# A minibinder against a DUF3173 protein

The starting design is an 88-residue minibinder whose four helices all touch its target, a DUF3173 domain-containing protein from Lactobacillales. Every structure and binding outcome here is computed, not measured.

Target: MQSSVVTKEELIRMGFRPNQAKTILHEARQIMVKNGKKYWANPRLQVAPRAIIEDVILGIPLDKGDNDDCN

Starting design: SEEEALLRAMEALALAFQGVEDEEEMDRVFERVLRKMSIDELKALLRMYRSDRDDYKDDPGKKEYVRKIEEIMRTVRRVLREKEAEEQ

Predicted starting complex, target first:
């Protein structure tokens, strides 16, 4: 079961460098702010919505069906 | 696990902050949610904020951000100490 939010550590596990992971999270939170959800500017929140990362920033799902040996 | 504790903590905060735009209200909501968290959740948050502060501590353009994160960390530490004292 996936969380509705994404951490820096999840992005790093997906292969992003630490600075890239932070930038992705910041960008996703800023998208929420621009969409009227201003509370995402709160620095107490260090995560970001999965849907924004997948649909707006990356354009692909983070949890794509992967196989270590089948690809 | 630490990541699971962090996710639970962050999900709780994101839900609680919905519609909250005032900084003073954010402070009150933050402390209220922190007091409901487990010791493990508080420790995971503190480690995360510390990592973020450390990333920017030498960046002169981020002095105000670092100062804010340090304030947030002080709040988490205070609640953590109070919760640890209650378990004696």
């Amino acid at each position: 079961m996936q969380s509705s939010v994404v951490t820096k550590e999840e992005l790093i596990r997906m292969g992003f460098r630490p600075n890239q992971a932070k930038t992705i999270l910041h960008e996703a939170r800023q998208i929420m702010v621009k969409n009227g959800k201003k509370y995402w500017a709160n620095p107490r929140l260090q995560v970001a919505p999965r849907a924004i990362i997948e649909d707006v920033i990356l354009g692909i799902p983070l949890d794509k069906g992967d196989n270590d040996d089948c690809n | 696990s630490e990541e699971e504790a962090l996710l639970r903590a962050m999900e709780a905060l994101a839900l609680a902050f919905q519609g909250v735009e005032d900084e003073e209200e954010m402070d009150r909501v933050f402390e209220r949610v922190l007091r409901k968290m487990s010791i493990d959740e508080l420790k995971a948050l503190l480690r995360m904020y510390r990592s973020d502060r450390d990333d920017y501590k030498d960046d002169p353009g981020k002095k105000e951000y670092v100062r804010k994160i340090e304030e947030i960390m002080r709040t988490v530490r205070r609640v953590l100490r109070e919760k640890e004292a209650e378990e004696q």

Binder helix 1 lies against the target's Tyr39, Trp40, Leu45 and Val47. Helices 2, 3 and 4 gather around the target loop carrying Pro43, Arg44 and Gln46. Acidic binder residues pair with the target's Arg44, Arg13, Lys8 and Lys22.

## Helix 1 and the target loop

Problem: Round 1 tries F17M. In helix 1, binder Phe17 rests against target Tyr39, Asn42, Arg44 and Leu45. Which way does predicted binding move?

Solution: It stays about flat, and the starting design remains the running best. Met17 touches only target Leu45. The contacts do not explain why losing the others costs so little.

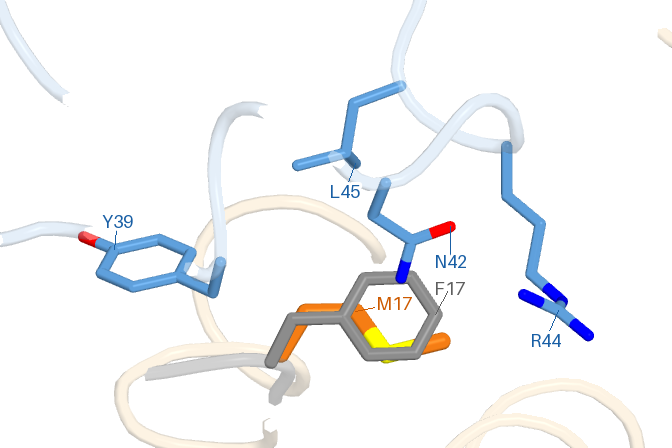
F17M beside target Tyr39, Asn42, Arg44 and Leu45, with the old side chain gray, the new one orange and target residues blue. Here and below, any dashes link polar atoms that lie close in one sampled model; the description keeps to bonds found in a majority of the models.

Problem: Round 2 tries E3L. Binder Glu3, in helix 1, forms a salt bridge with target Arg13 but sits near the like-charged target Glu9. Is modelled binding tighter, looser or the same?

Solution: Looser, so the edit is dropped. Leu3 leans on target Arg13, while binder Leu6 reaches target Thr7 and binder Glu11 hydrogen-bonds to the backbone of target Ser4. The lost salt bridge probably outweighs these additions and the relief from repulsion.

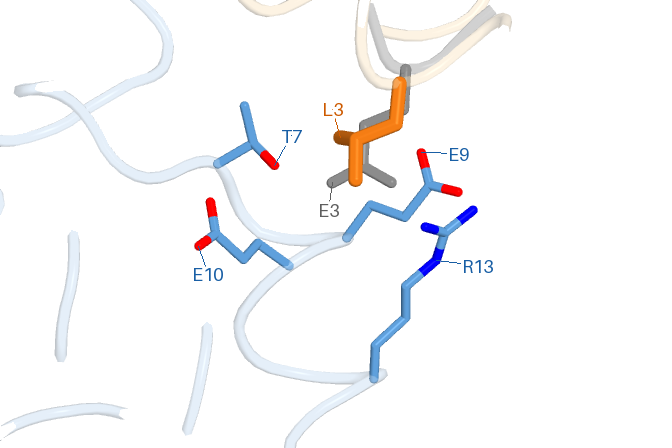
E3L with target Thr7, Glu9, Glu10 and Arg13.

Problem: Round 3 tries Y49H. Binder Tyr49, in helix 3, lies against target Arg44 and Gln46 and hydrogen-bonds to that arginine's backbone. Does the edit help or hurt predicted binding?

Solution: It hurts, and tyrosine stays. His49 still touches target Arg44 but loses the hydrogen bond and the Gln46 contact, likely because it is too short.

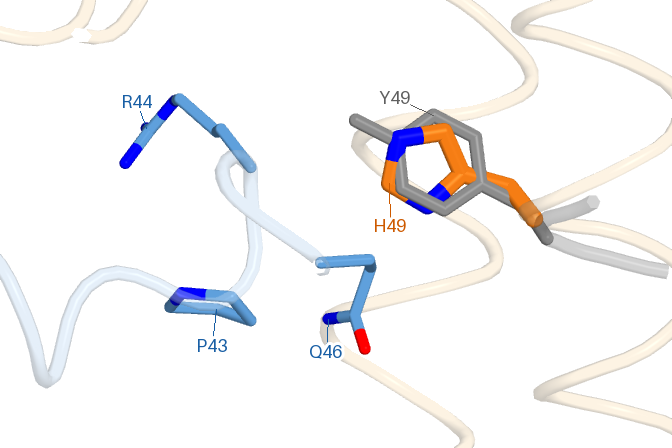
Y49H with target Pro43, Arg44 and Gln46.

Problem: Round 4 tries A14V. Binder Ala14, in helix 1, touches target Trp40. Is a gain in affinity expected?

Solution: Yes, predicted affinity improves, and this becomes the running best. Val14 meets both target Trp40 and Leu45, suggesting that its two extra methyl groups fill spare room on a hydrophobic patch.

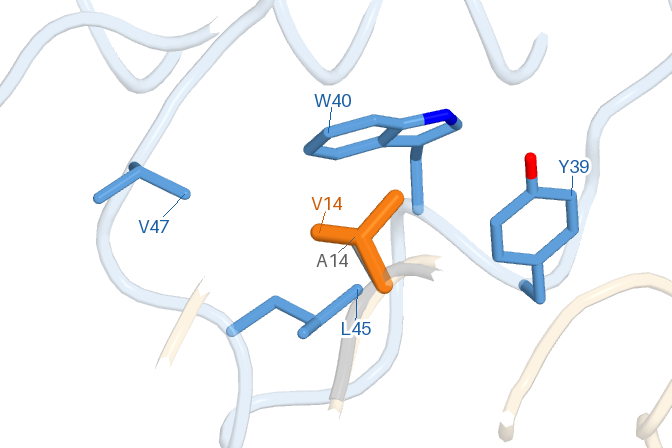
A14V with target Tyr39, Trp40, Leu45 and Val47.

## Around target Pro43, Arg44 and Gln46, and out to Arg13

Problem: Round 5 tries I69V. Binder Ile69, in helix 4, only grazes target Pro43 and Gln46. Would the variant bind more weakly or more strongly than the running best?

Solution: Probably neither; the predictions are roughly equal, and the edit is not kept. Val69 has no consistent target contact, and binder Tyr56 loses touch with target Lys22. Position 69 seems too peripheral to matter much.

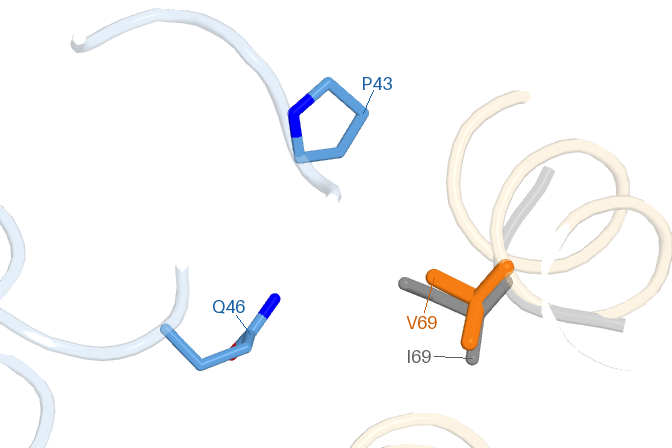
I69V with target Pro43 and Gln46.

Problem: Round 6 tries D52T. Binder Asp52, in helix 3, touches and hydrogen-bonds to target Gln46. In which direction does computed binding go?

Solution: Sharply downward, so aspartate stays. The variant cannot be placed reliably on the target, leaving its contacts unknown. Threonine may lack the reach and charge that suit this site.

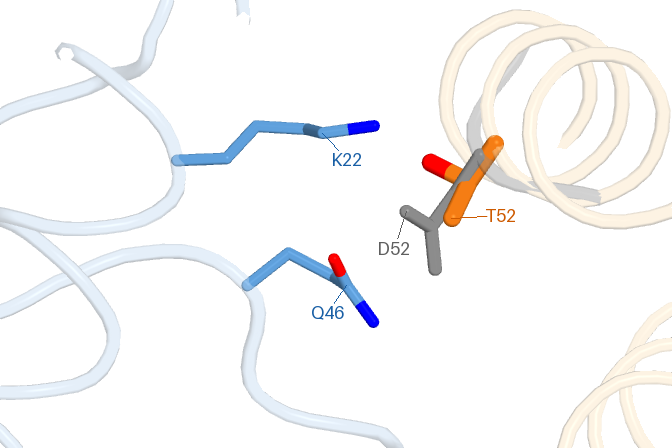
D52T laid onto the earlier design's pose, with target Lys22 and Gln46.

Problem: Round 7 tries I72W. Binder Ile72, in helix 4, sits against target Pro43 and Arg44. What is the predicted verdict: tighter, looser or the same?

Solution: Looser, and the edit is discarded. Trp72 touches both target residues, but binder Lys68 no longer lies close to either. The bulky ring may disturb the local fit.

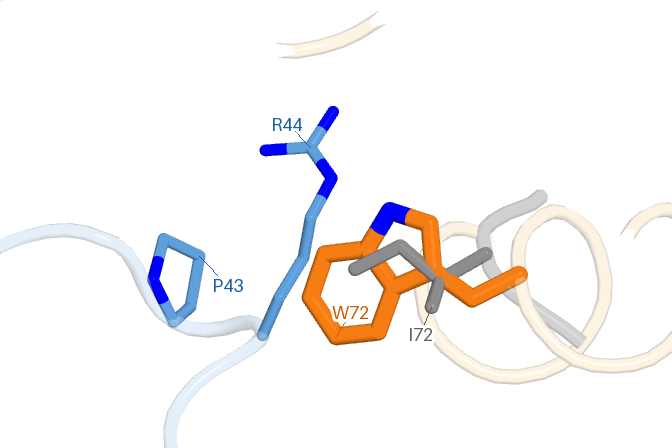
I72W with target Pro43 and Arg44.

Problem: Round 8 tries E23F. Binder Glu23, in helix 2, makes a salt bridge with target Arg44. Is modelled binding helped or hurt?

Solution: Badly hurt, so glutamate stays. Phe23 merely brushes target Lys38. Binder Val14, Phe17 and Glu21 lose contact with target Leu45, Asn42 and Lys38, respectively, while binder Glu11 picks up target Val5. The salt bridge appears to help position the wider interface.

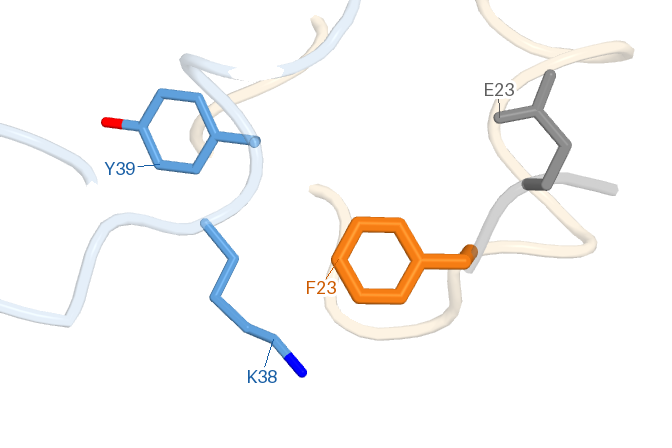
E23F with the old binder laid onto the new pose, beside target Lys38 and Tyr39.

Problem: Round 9 tries E3Y, replacing the binder glutamate paired with target Arg13. Does this raise predicted affinity?

Solution: No, it lowers it, and the edit is dropped. Tyr3 touches and hydrogen-bonds to target Thr7, which binder Leu7 no longer contacts. As with leucine, new neutral contacts apparently cannot replace the charge pair.

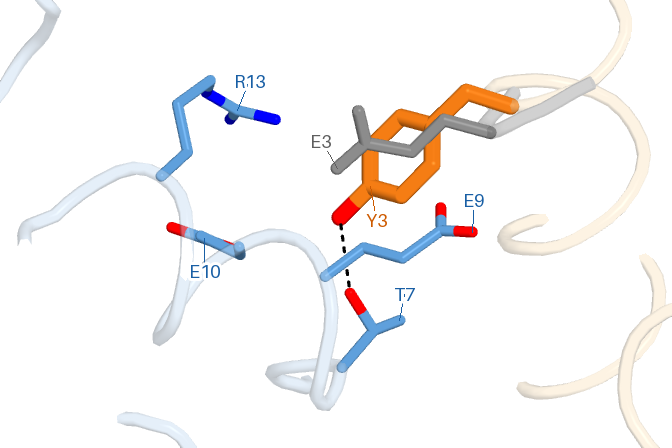
E3Y with target Thr7, Glu9, Glu10 and Arg13.

Problem: Round 10 tries I72L, where binder Ile72 meets target Pro43 and Arg44. Should we expect weaker or stronger binding than the running best?

Solution: Weaker, by prediction, so isoleucine stays. Leu72 keeps target Arg44 but loses Pro43. Together with the tryptophan result, this suggests that isoleucine's shape matters beyond its being hydrophobic.

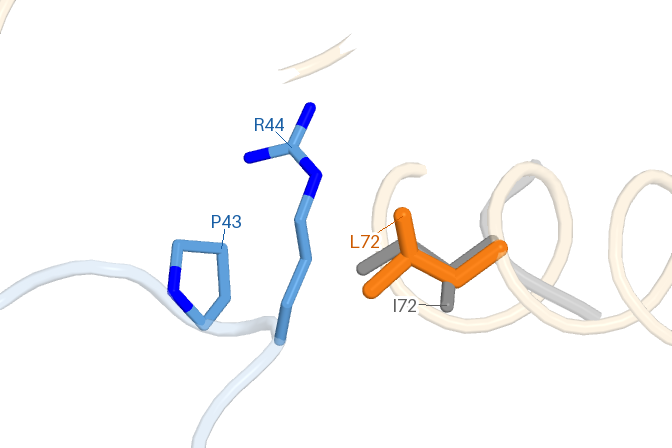
I72L with target Pro43 and Arg44.

Problem: Round 11 tries D27F. Binder Asp27, in helix 2, supplies the other salt bridge to target Arg44. Which way does predicted binding shift?

Solution: Far downward, and the edit is rejected. No dependable model of the complex emerges. Read alongside E23F, the result suggests that target Arg44 needs both acidic partners.

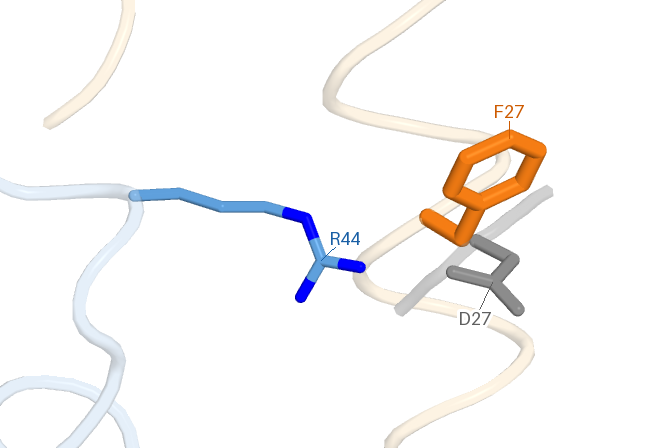
D27F with target Arg44.

Problem: Round 12 tries D52Y, replacing the binder aspartate that hydrogen-bonds to target Gln46. Does computed binding tighten, loosen or hold?

Solution: It loosens greatly, and the running best stands. The binder's placement is too uncertain to read contacts. With both a small and a large neutral replacement faring poorly, the compact carboxylate is probably what counts.

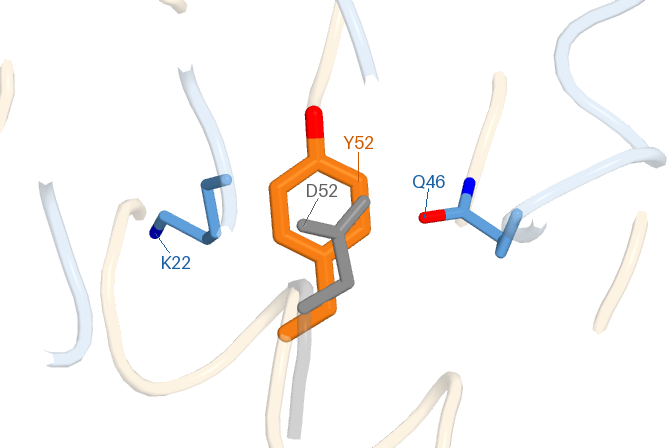
D52Y laid onto the earlier design's pose, with target Lys22 and Gln46.

## The patch at target Tyr39 and Trp40

Problem: Round 13 tries V14L. Binder Val14 nestles against target Trp40 and Leu45. Does leucine hurt or help predicted binding?

Solution: It hurts, so valine stays. Leu14 keeps both contacts and adds target Tyr39, yet touching more need not mean fitting better. Alanine seems to underfill this space and leucine to crowd it.

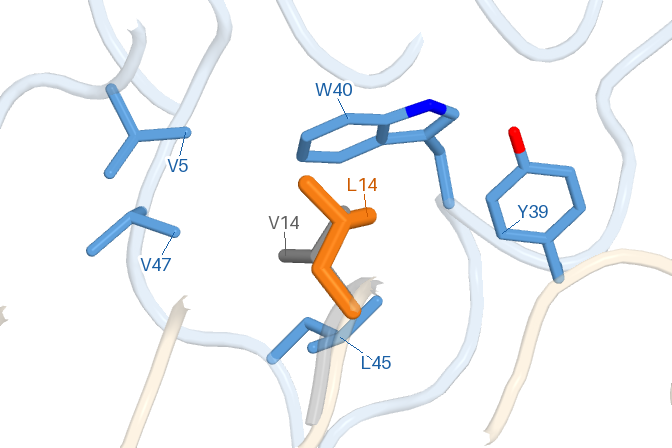
V14L with target Val5, Tyr39, Trp40, Leu45 and Val47.

Problem: Round 14 tries Q18L. Binder Gln18, in the loop after helix 1, rests on target Tyr39. Does modelled affinity increase?

Solution: No, it falls, and the edit is dropped. Leu18 touches the same target tyrosine, so the contacts leave the loss unexplained.

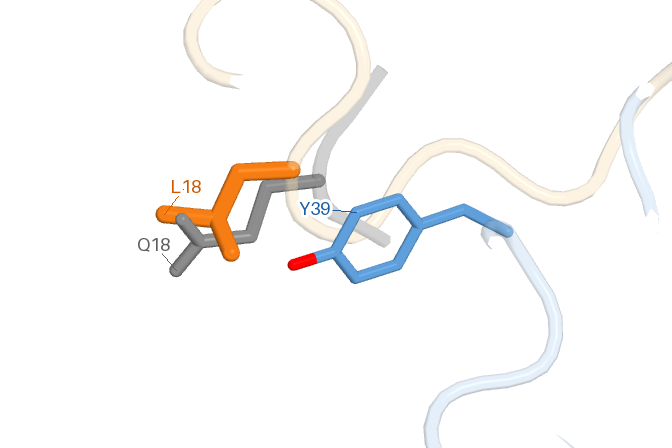
Q18L with target Tyr39.

## Target Lys8, Lys22 and the loop around Gln46

Problem: Round 15 tries D55K. Binder Asp55, in helix 3, forms salt bridges with target Lys8 and Lys22. Is the variant expected to bind more weakly or more strongly?

Solution: Far more weakly, according to the prediction, so aspartate stays. No trustworthy bound arrangement is found. A positive charge facing two target lysines likely turns attraction into repulsion.

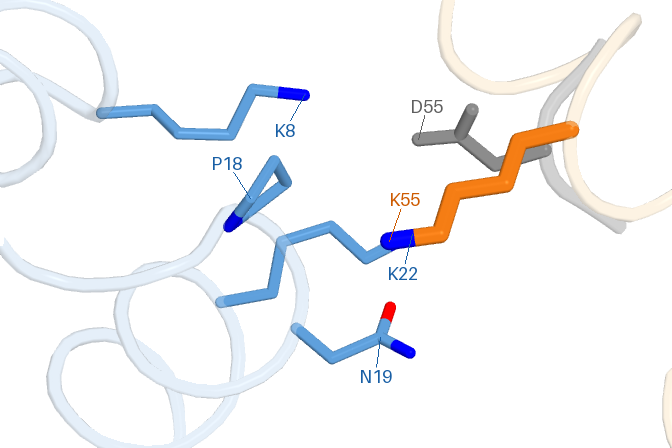
D55K laid onto the earlier design's pose, with target Lys8, Pro18, Asn19 and Lys22.

Problem: Round 16 tries M10Q. Binder Met10, in helix 1, lies against target Leu45 and Val47. Where does predicted binding move?

Solution: Upward, and the edit joins A14V in the running best. Gln10 still touches target Val47 and hydrogen-bonds to the backbone of target Arg44, Gln46 and Val47. Despite the hydrophobic side chains nearby, the loop offers polar backbone groups. An amide can both donate and accept hydrogen bonds there, which plausibly explains the gain.

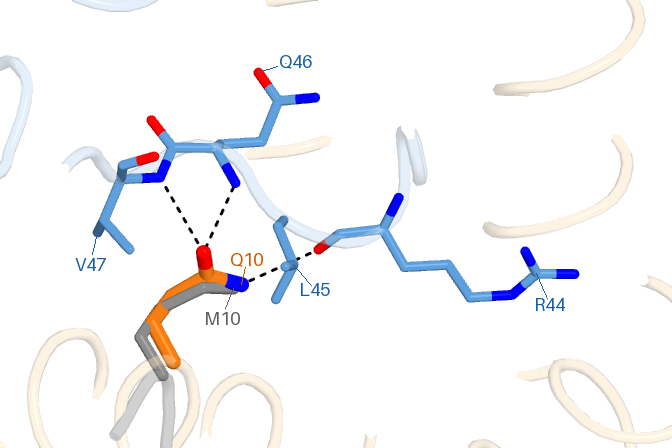
M10Q with target Arg44, Leu45, Gln46 and Val47.

Problem: Round 17 tries I69L. Binder Ile69 just skims target Pro43 and Gln46. Is the computed verdict tighter, looser or the same?

Solution: About the same, and the edit is not kept. Leu69 makes no lasting target contact, though binder Asp52 gains a salt bridge with target Lys22. As with valine, a conservative change at this fringe seems to matter little.

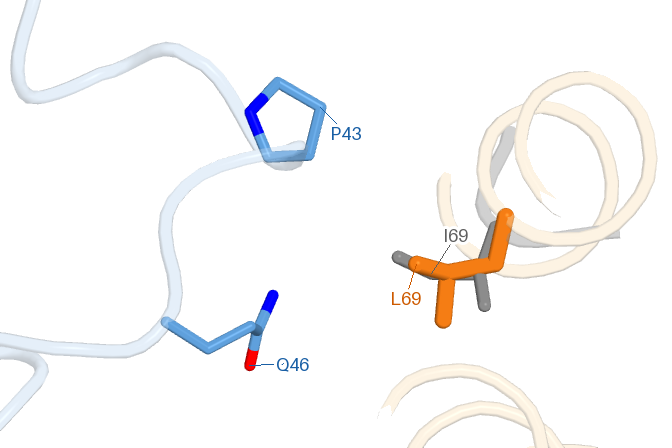
I69L with target Pro43 and Gln46.

## The whole interface

The overall best design carries A14V and M10Q. It is predicted to bind far better than the start, with a confidently modelled interface.

Final design: SEEEALLRAQEALVLAFQGVEDEEEMDRVFERVLRKMSIDELKALLRMYRSDRDDYKDDPGKKEYVRKIEEIMRTVRRVLREKEAEEQ

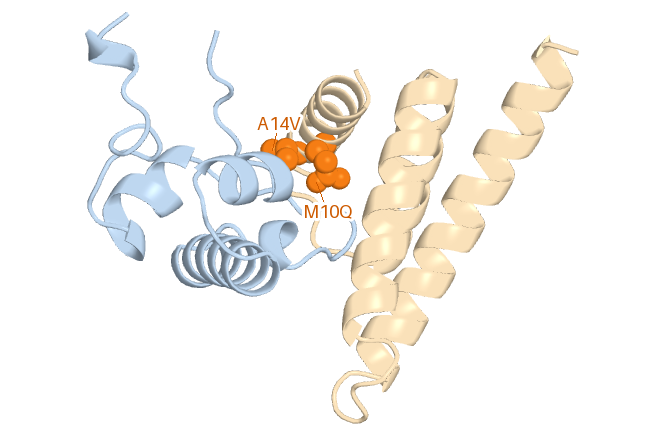
The final complex, with the target pale blue, the binder pale orange and the side chains changed by M10Q and A14V as orange spheres.

The predictions favor a binder that answers the target's positive charges with acids: binder Glu23 and Asp27 for target Arg44, binder Asp55 for target Lys22, and binder Glu3 for target Arg13. They also favor hydrogen bonds to the target loop, with binder Asp52 engaging target Gln46, and binder Gln10 and Tyr49 reaching the loop's backbone.

At two hydrophobic sites, they favor a particular shape: valine at binder position 14 against target Trp40 and Leu45, and isoleucine at binder position 72 against target Pro43 and Arg44. Binder positions 17 and 69 tolerate the hydrophobic replacements tried.

The largest predicted losses come from removing or reversing the charge at binder positions 23, 27, 52 or 55. The predictions also argue against giving up the binder's acid at 3, shortening Tyr49 to histidine, and placing leucine at 14, 18 or 72 or tryptophan at 72.